The target is 1,4-dihydroxy-2-naphthoyl-CoA hydrolase from Cyanophyceae.

Target sequence: MGYIFEHQVRFHETDGAGVVYFANELVMCHTAYEASLAAAGLDVTAFFRAETLAYPIVHTSMDYRHPLRCGDRVTIHLTPTRLDDSSFEIQYQLTLEDAAMAQAVTRHVCIEVDNRRRSPLPTEMEQWLAQWSGNSPQTGQG

Starting minibinder sequence: SNEEVLAMEVRDGITYLIVRKDDKLYLVILNKDGKILEEIFVGDADEYKDYEYIELFPYAFKQ

Modelled complex:
């Protein structure tokens, strides 16, 4: 259920004490989000350069339970949920060898780039939500 | 522990974050490898409590 991404912590993601800088844990989550878009068939480069729609993060919540260090192989479990016609949330669970290291939630809003007003989620994002937000679709043709 | 990311946008391999550290806001800019390129004091957090993400970032990208 959801998308699973594996990331090995890089030295440049850590501070001078060798512990991951807190904002980089959210960047790791964003990397998992990017990978989930690609796995759903979206062109990630075009997605983040689009002149029509963008999906900025407008709210985050992080729970840092244990520090991550350079070389840690972190598993990120990503589960998106639609909130309304123009927005969605992504829940992340970060684990190291099954130990819970952190949890994150990000809220995203679909906007028109030119005027930055809310816009309904396009079909490609609804398909991405359907692919990662839950269990398999219902069985049978109908 | 008193730090949070309030907003984030990625464009052309660069990550732009609005980070609250205690009662202060910073614009943090990361390169594609996650290295901090800039950390710029923006103002007191109370000053921006009511702003939606869209309003925060127009000023950060006017270069």
């Amino acid at each position: 259920m959801g998308y699973i991404f594996e990331h090995q912590v890089r030295f440049h993601e850590t501070d001078g004490a060798g512990v991951v800088y807190f904002a980089n844990e959210l960047v790791m989550c964003h990397t998992a989000y990017e990978a989930s878009l690609a796995a759903a068939g979206l062109d990630v480069t075009a997605f983040f350069r689009a002149e029509t729609l963008a999906y900025p993060i407008v709210h985050t919540s992080m729970d840092y339970r244990h520090p991550l260090r350079c070389g840690d192989r972190v598993t990120i479990h990503l589960t998106p949920t639609r909130l309304d016609d123009s927005s969605f949330e992504i829940q992340y669970q970060l684990t190291l060898e099954d130990a819970a290291m952190a949890q994150a939630v990000t809220r995203h809003v679909c906007i028109e780039v030119d005027n930055r007003r809310r816009s309904p989620l396009p079909t490609e994002m609804e398909q991405w939500l359907a692919q990662w937000s839950g269990n398999s679709p219902q069985t049978g043709q109908g | 522990s008193n730090e949070e990311v309030l907003a984030m946008e990625v464009r052309d391999g660069i990550t732009y974050l609005i980070v609250r550290k205690d009662d202060k806001l910073y614009l943090v800019i990361l390169n594609k490898d996650g290295k901090i390129l800039e950390e710029i004091f923006v103002g007191d957090a109370d000053e921006y409590k009511d702003y939606e993400y869209i309003e925060l970032f127009p000023y950060a990208f006017k270069q």

Every structure and binding outcome described here comes from computation, not from experiment.

## Variant 1

Problem: The starting design, the first reference, has no reliable placement on the target. What happens with valine in place of its Ala7 and aspartate in place of Glu9, both in strand 1, plus glutamine in place of loop residue Asp33?

Solution: Predicted binding is essentially unchanged, and the placement stays uncertain. The mutations are dropped.

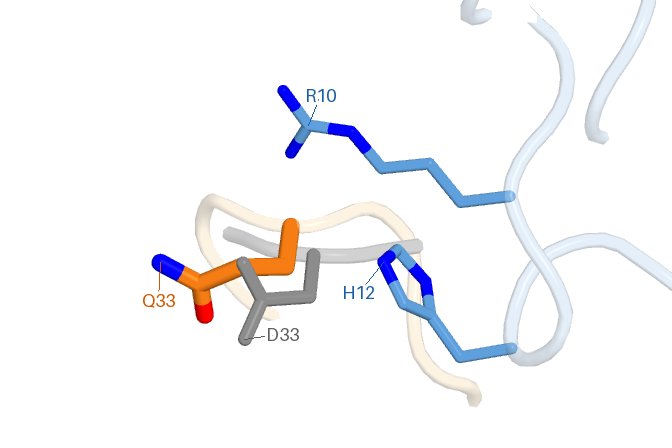
Glutamine (orange) in place of binder Asp33 (gray), with target Arg10 and His12 (blue). Each close-up shows one of several predicted models, with close polar atoms joined by dashes; the text follows the consensus of the predictions, so the two can differ.

## Variant 2

Problem: The binder's loop residue Asp12 has no assignable contacts. What does isoleucine in place of Asp12 do?

Solution: The predicted effect is neutral, so the reference stays. Trading this charge for a branched hydrocarbon yields no dependable pose.

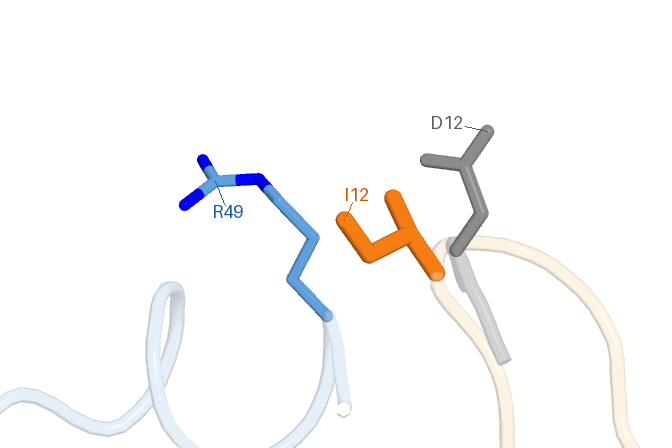
Isoleucine in place of Asp12, with target Arg49.

## Variant 3

Problem: How does the binder fare with lysine in place of Glu9 in strand 1 and isoleucine in place of Glu39 in strand 4?

Solution: It is inferior by the score and is discarded. The net charge becomes less negative, but neither design offers trustworthy contacts to explain the result.

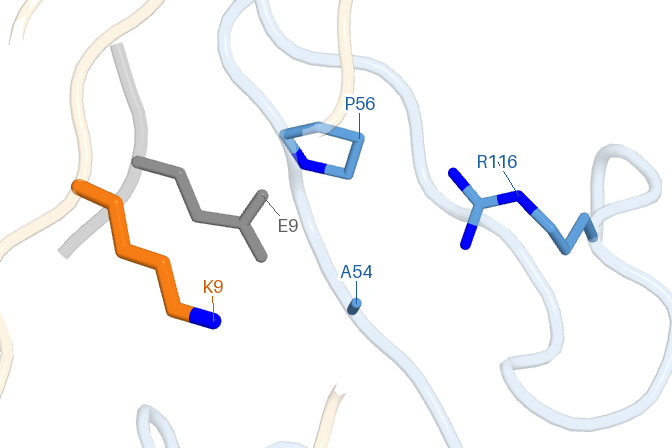
Lysine in place of Glu9, with target Ala54, Pro56 and Arg116.

## Variant 4

Problem: What follows from aspartate in place of Glu9 together with leucine in place of Phe57, in the binder's helix?

Solution: The variant is predicted to bind about as well as the reference, which stands. With both side chains smaller, the pose is still unresolved.

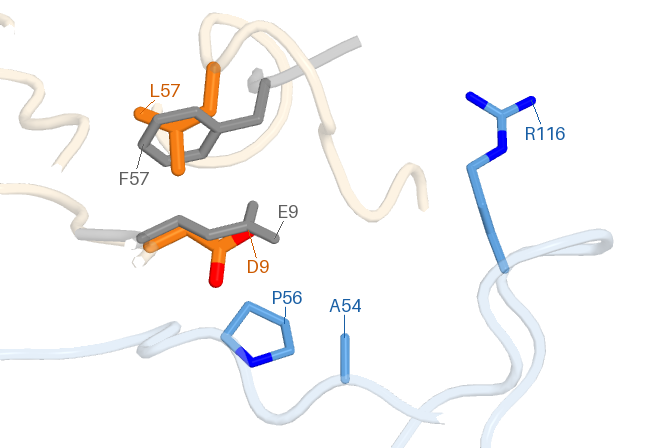
Aspartate in place of Glu9 and leucine in place of Phe57, with target Ala54, Pro56 and Arg116.

## Variant 5

Problem: What is the effect of a bulky tryptophan in place of Asp12 in the binder's loop?

Solution: Predicted binding is about the same, and the mutation is set aside. Like isoleucine, the aromatic ring leaves the binder's position in doubt.

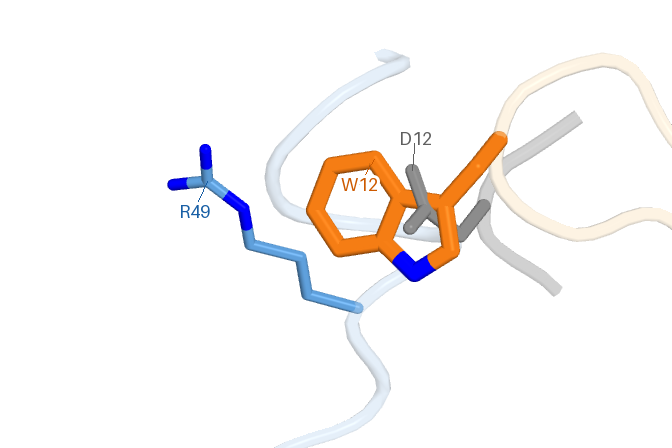
Tryptophan in place of Asp12, with target Arg49.

## Variant 6

Problem: The binder receives lysine in place of Arg11 in strand 1 and serine in place of Ile54 in the helix. How does it compare?

Solution: It is roughly level by the score, again without a credible pose. Neither mutation is kept.

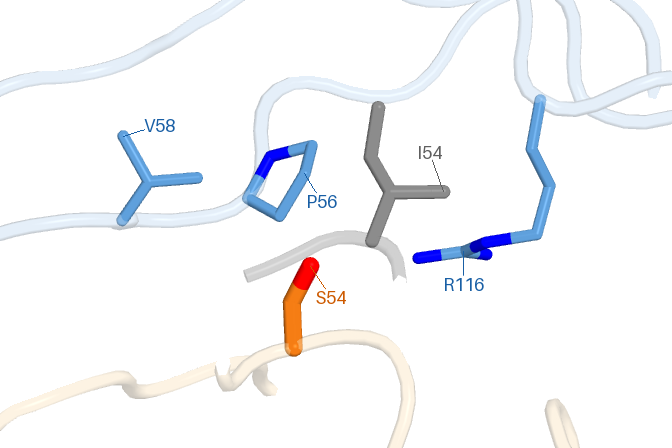
Serine in place of Ile54, with the old binder laid onto the new pose and target Pro56, Val58 and Arg116 shown.

## Variant 7

Problem: Binder Ile54 has no established partner on the target. What happens with its isomer, leucine, in place of Ile54?

Solution: Predicted binding is improved, and this becomes the reference. The binder now takes a defined position, with Leu54 resting against target Pro56 and Val58. Leucine branches farther from the backbone than isoleucine and is more favorable in helices, so it may fit this nonpolar patch better, steady the helix, or both.

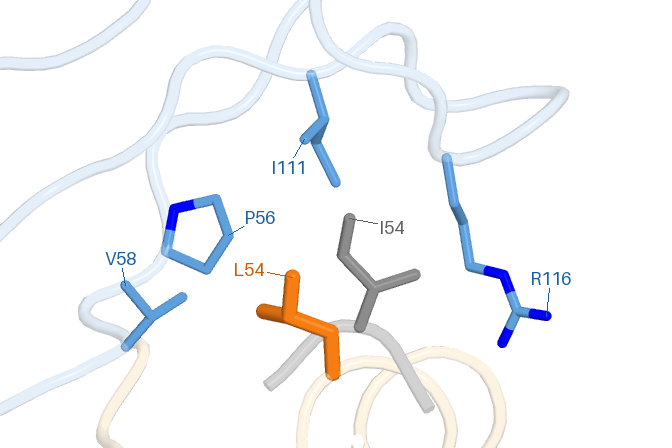
Leucine in place of Ile54, with target Pro56, Val58, Ile111 and Arg116.

## Variant 8

Problem: Leu30, in binder strand 3, grazes target Asn24 and Val27. What does methionine in place of Leu30 do?

Solution: The predicted effect is positive, and the mutation is kept. Met30 lightly touches target Tyr21 and Ala23 as well as the earlier pair, while binder Tyr51 loses its packing against target Val58. The longer, flexible chain probably follows the target's helical surface more easily.

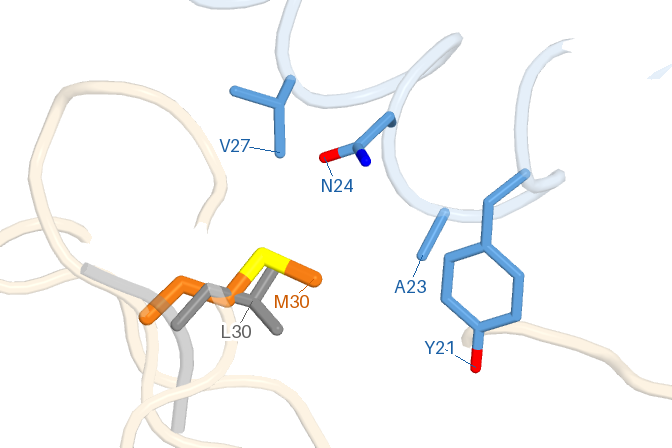
Methionine in place of Leu30, with target Tyr21, Ala23, Asn24 and Val27.

## Variant 9

Problem: Binder Arg11 hydrogen-bonds to the backbone of target Arg49 and Ala50. What comes of glutamate in place of Arg11?

Solution: The variant is predicted to bind worse, so arginine stays. Glu11 only brushes target Phe48. Arginine can donate hydrogen bonds to backbone carbonyls and charged glutamate cannot, which likely accounts for the loss.

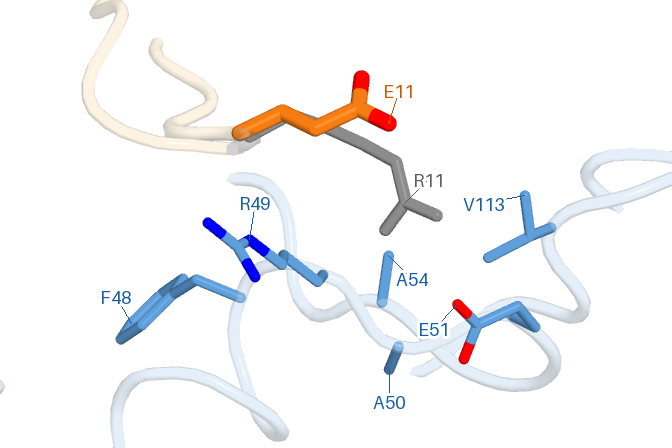
Glutamate in place of Arg11, with target residues including Phe48, Arg49 and Ala50.

## Variant 10

Problem: Binder Val10, in strand 1, sits against target His30 and Phe48, and binder loop residue Gly34 skims target Asn24. The binder's helical Tyr53 and Phe61 make no lasting contact. What happens with asparagine in place of Val10, methionine in place of Gly34, glutamine in place of Tyr53 and tyrosine in place of Phe61?

Solution: Predicted binding is greatly reduced, and all four are rejected. The binder no longer has a reliable pose. Losing valine's nonpolar contact is a plausible cause, but this variant cannot separate the mutations.

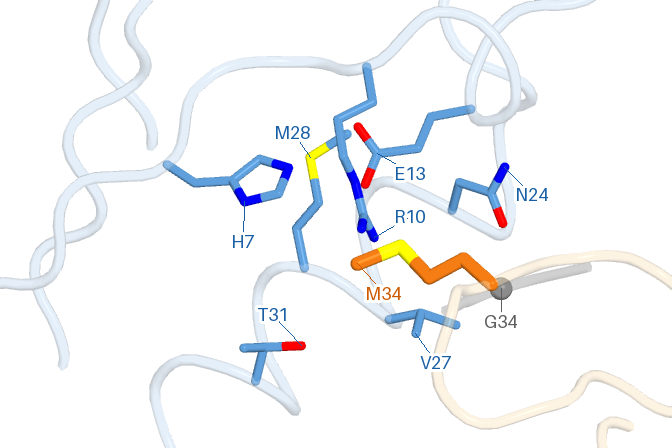
Methionine in place of Gly34, with target residues including Asn24, Val27 and Met28.

## Variant 11

Problem: With binder Val10 still against target His30 and Phe48, what does glutamate in place of Val10 do alone?

Solution: The predicted effect is negative, and valine is retained. This single mutation makes the pose uncertain. Both polar replacements tried here accompany a lost pose, suggesting that the two target rings favor a compact, nonpolar neighbor.

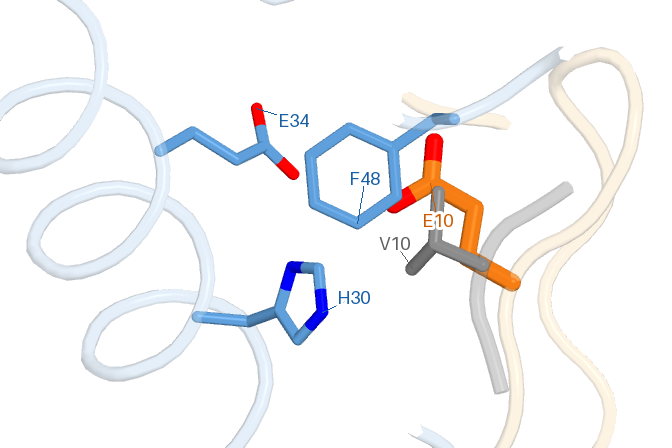
Glutamate in place of Val10, with target His30, Glu34 and Phe48.

## Variant 12

Problem: Binder Asp12 shares a backbone hydrogen bond with target Phe48 and lies against target Arg49, forming a salt bridge. Binder Leu17, in strand 2, just reaches target Ala23, while binder Tyr53 has no regular partner. What follows from asparagine in place of Asp12 and methionine in place of both Leu17 and Tyr53?

Solution: The variant is superior by the score and becomes the reference. Asn12 keeps the backbone bond but gives up Arg49, Met17 packs more fully against Ala23, and Met53 makes no consistent contact. The salt bridge appears dispensable here. Closer packing by Met17 may contribute, though no mutation is tested alone.

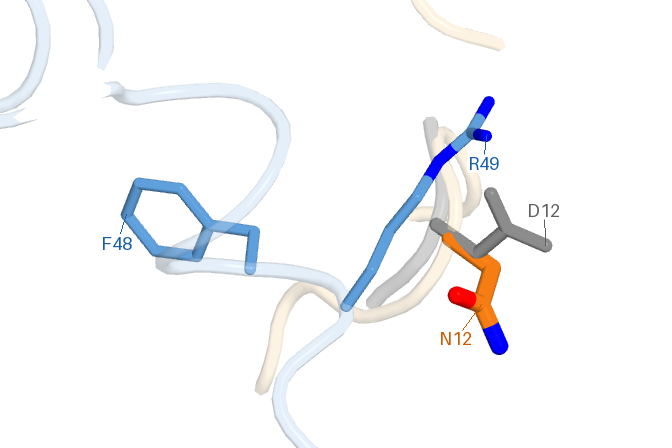
Asparagine in place of Asp12, with target Phe48 and Arg49.

## Variant 13

Problem: Val5, in binder strand 1, nestles against target Phe22, Ala23 and Leu26, and its backbone hydrogen-bonds to target Thr60. What is the effect of asparagine in place of Val5?

Solution: Predicted binding is effectively unchanged, so valine stays. Asn5 loses Ala23, keeps the other contacts and adds a hydrogen bond to the Phe22 backbone, while binder Met17 gains contact with Leu26. These gains may offset the lost nonpolar contact.

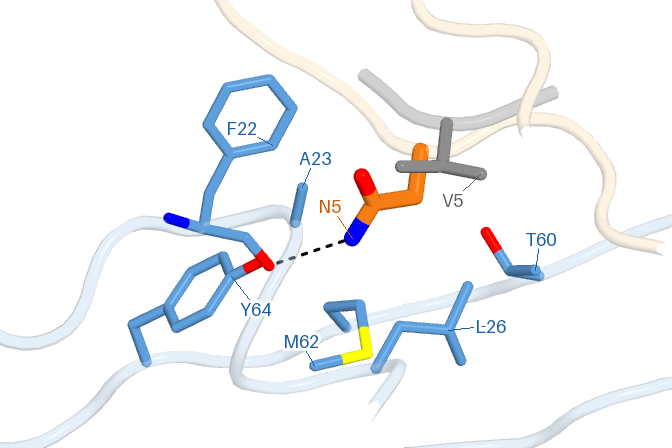
Asparagine in place of Val5, with target residues including Phe22, Ala23, Leu26 and Thr60.

## Variant 14

Problem: The binder takes lysine in place of Ile29 in strand 3, serine in place of loop residue Asn31, and, in the helix, leucine in place of Phe57 and alanine in place of Pro58. None of the old residues touches the target consistently. How does it fare?

Solution: It is predicted to bind far better, and all four mutations carry forward. Leu57 lightly contacts target Pro56, Ile57 and Arg116, Ala58 grazes Arg116, and Lys29 and Ser31 find no steady partners. Such faint contacts hardly explain so large a gain. Removing proline, which lacks a backbone hydrogen-bond donor, may help the helix, but its share cannot be isolated. Leu57 also appears in variant 4, in a different background, without benefit.

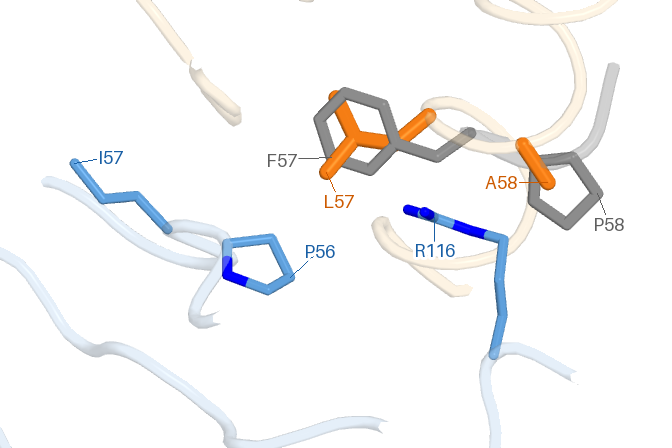
Leucine in place of Phe57 and alanine in place of Pro58, with target Pro56, Ile57 and Arg116.

## Variant 15

Problem: Binder Glu9 now lies against target Pro56 and forms a salt bridge with target Arg116. What does aspartate in place of Glu9 do?

Solution: Predicted binding is reduced, and the reference stands. Asp9 keeps Pro56 but loses the salt bridge, probably because it is one carbon shorter. Binder Arg11 also loses target Val113, although binder Ala58 packs more closely against Arg116. Variants 1 and 4 carry this mutation at no apparent cost, perhaps because they have no settled interface to disturb.

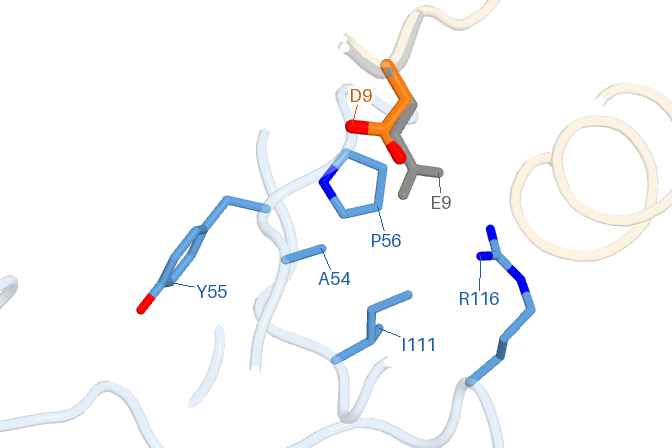
Aspartate in place of Glu9, with target residues including Pro56 and Arg116.

## Variant 16

Problem: Binder loop residue Asp46 has no stable target contact, while Phe61 in the binder's helix now leans on target Arg116. What happens with glutamate in place of Asp46 and methionine in place of Phe61?

Solution: The predicted effect is positive, making this the reference. Glu46 has no steady partner either, Met61 only brushes Arg116, and binder Ala58 now packs against that arginine. Removing the ring may let the helix settle closer, though the two mutations' effects cannot be separated.

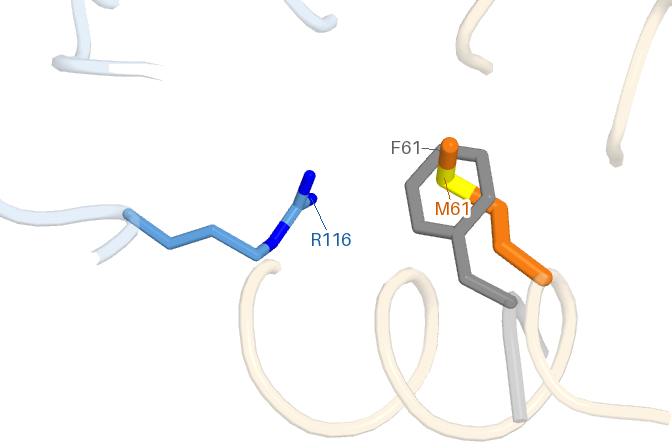
Methionine in place of Phe61, with target Arg116.

## Variant 17

Problem: Glu3, in binder strand 1, rests on target Phe22. What comes of reversing its charge, with arginine in place of Glu3?

Solution: The two designs are comparable by the score, and glutamate stays. Arg3 also rests on Phe22, suggesting that this contact depends on the side chain's hydrocarbon portion more than on its charge.

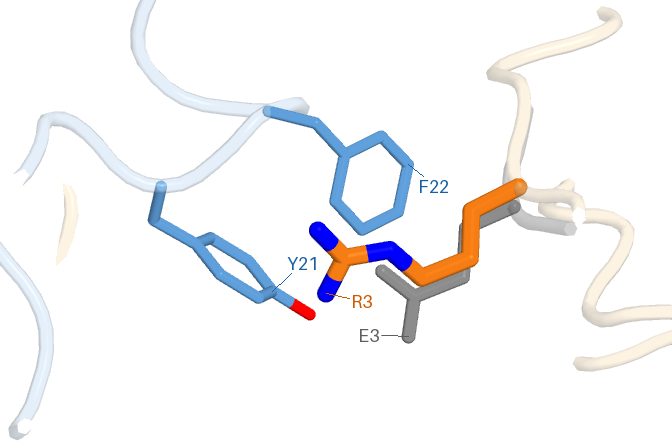
Arginine in place of Glu3, with target Tyr21 and Phe22.

## The overall best design

Variant 16 is the best design, and it is predicted to bind far better than the start, with a confidently modelled interface. It combines the mutations of variants 7, 8, 12, 14 and 16.

Final sequence: SNEEVLAMEVRNGITYMIVRKDDKLYLVKMSKDGKILEEIFVGDAEEYKDYEMLELLAYAMKQ

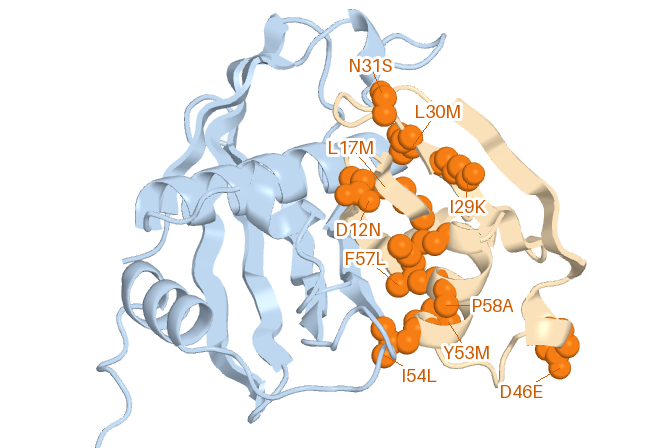
The whole final complex, with the target pale blue, the binder pale orange and side chains that differ from the start as orange spheres.

## What this target wants

The predictions favor a binder whose first strand and adjoining loop make backbone hydrogen bonds, from Val5, Met8 and Asn12 to target Thr60, Ile57 and Phe48 respectively. Nonpolar packing surrounds these bonds. Binder Val10 meets target His30 and Phe48, and binder Met8 meets target Leu26, His30 and Ile57. Flexible methionines at binder positions 17 and 30 cover target Ala23 and Val27.

In the binder's helix, the predictions favor leucine at position 54, against target Pro56, Val58, Val109 and Ile111. In the final model, binder Met53 also reaches target Val58, and the small binder Ala58 fits against target Arg116, though neither is tested alone. Two long, charged binder residues appear important: Glu9 for its salt bridge to target Arg116, and Arg11 for its hydrogen bond to the backbone of target Ala50.

Binder position 3 tolerates either charge, and position 5 accepts asparagine. The predictions argue against shortening Glu9, reversing the charge of Arg11, or putting a charged side chain, and perhaps any polar one, in place of Val10.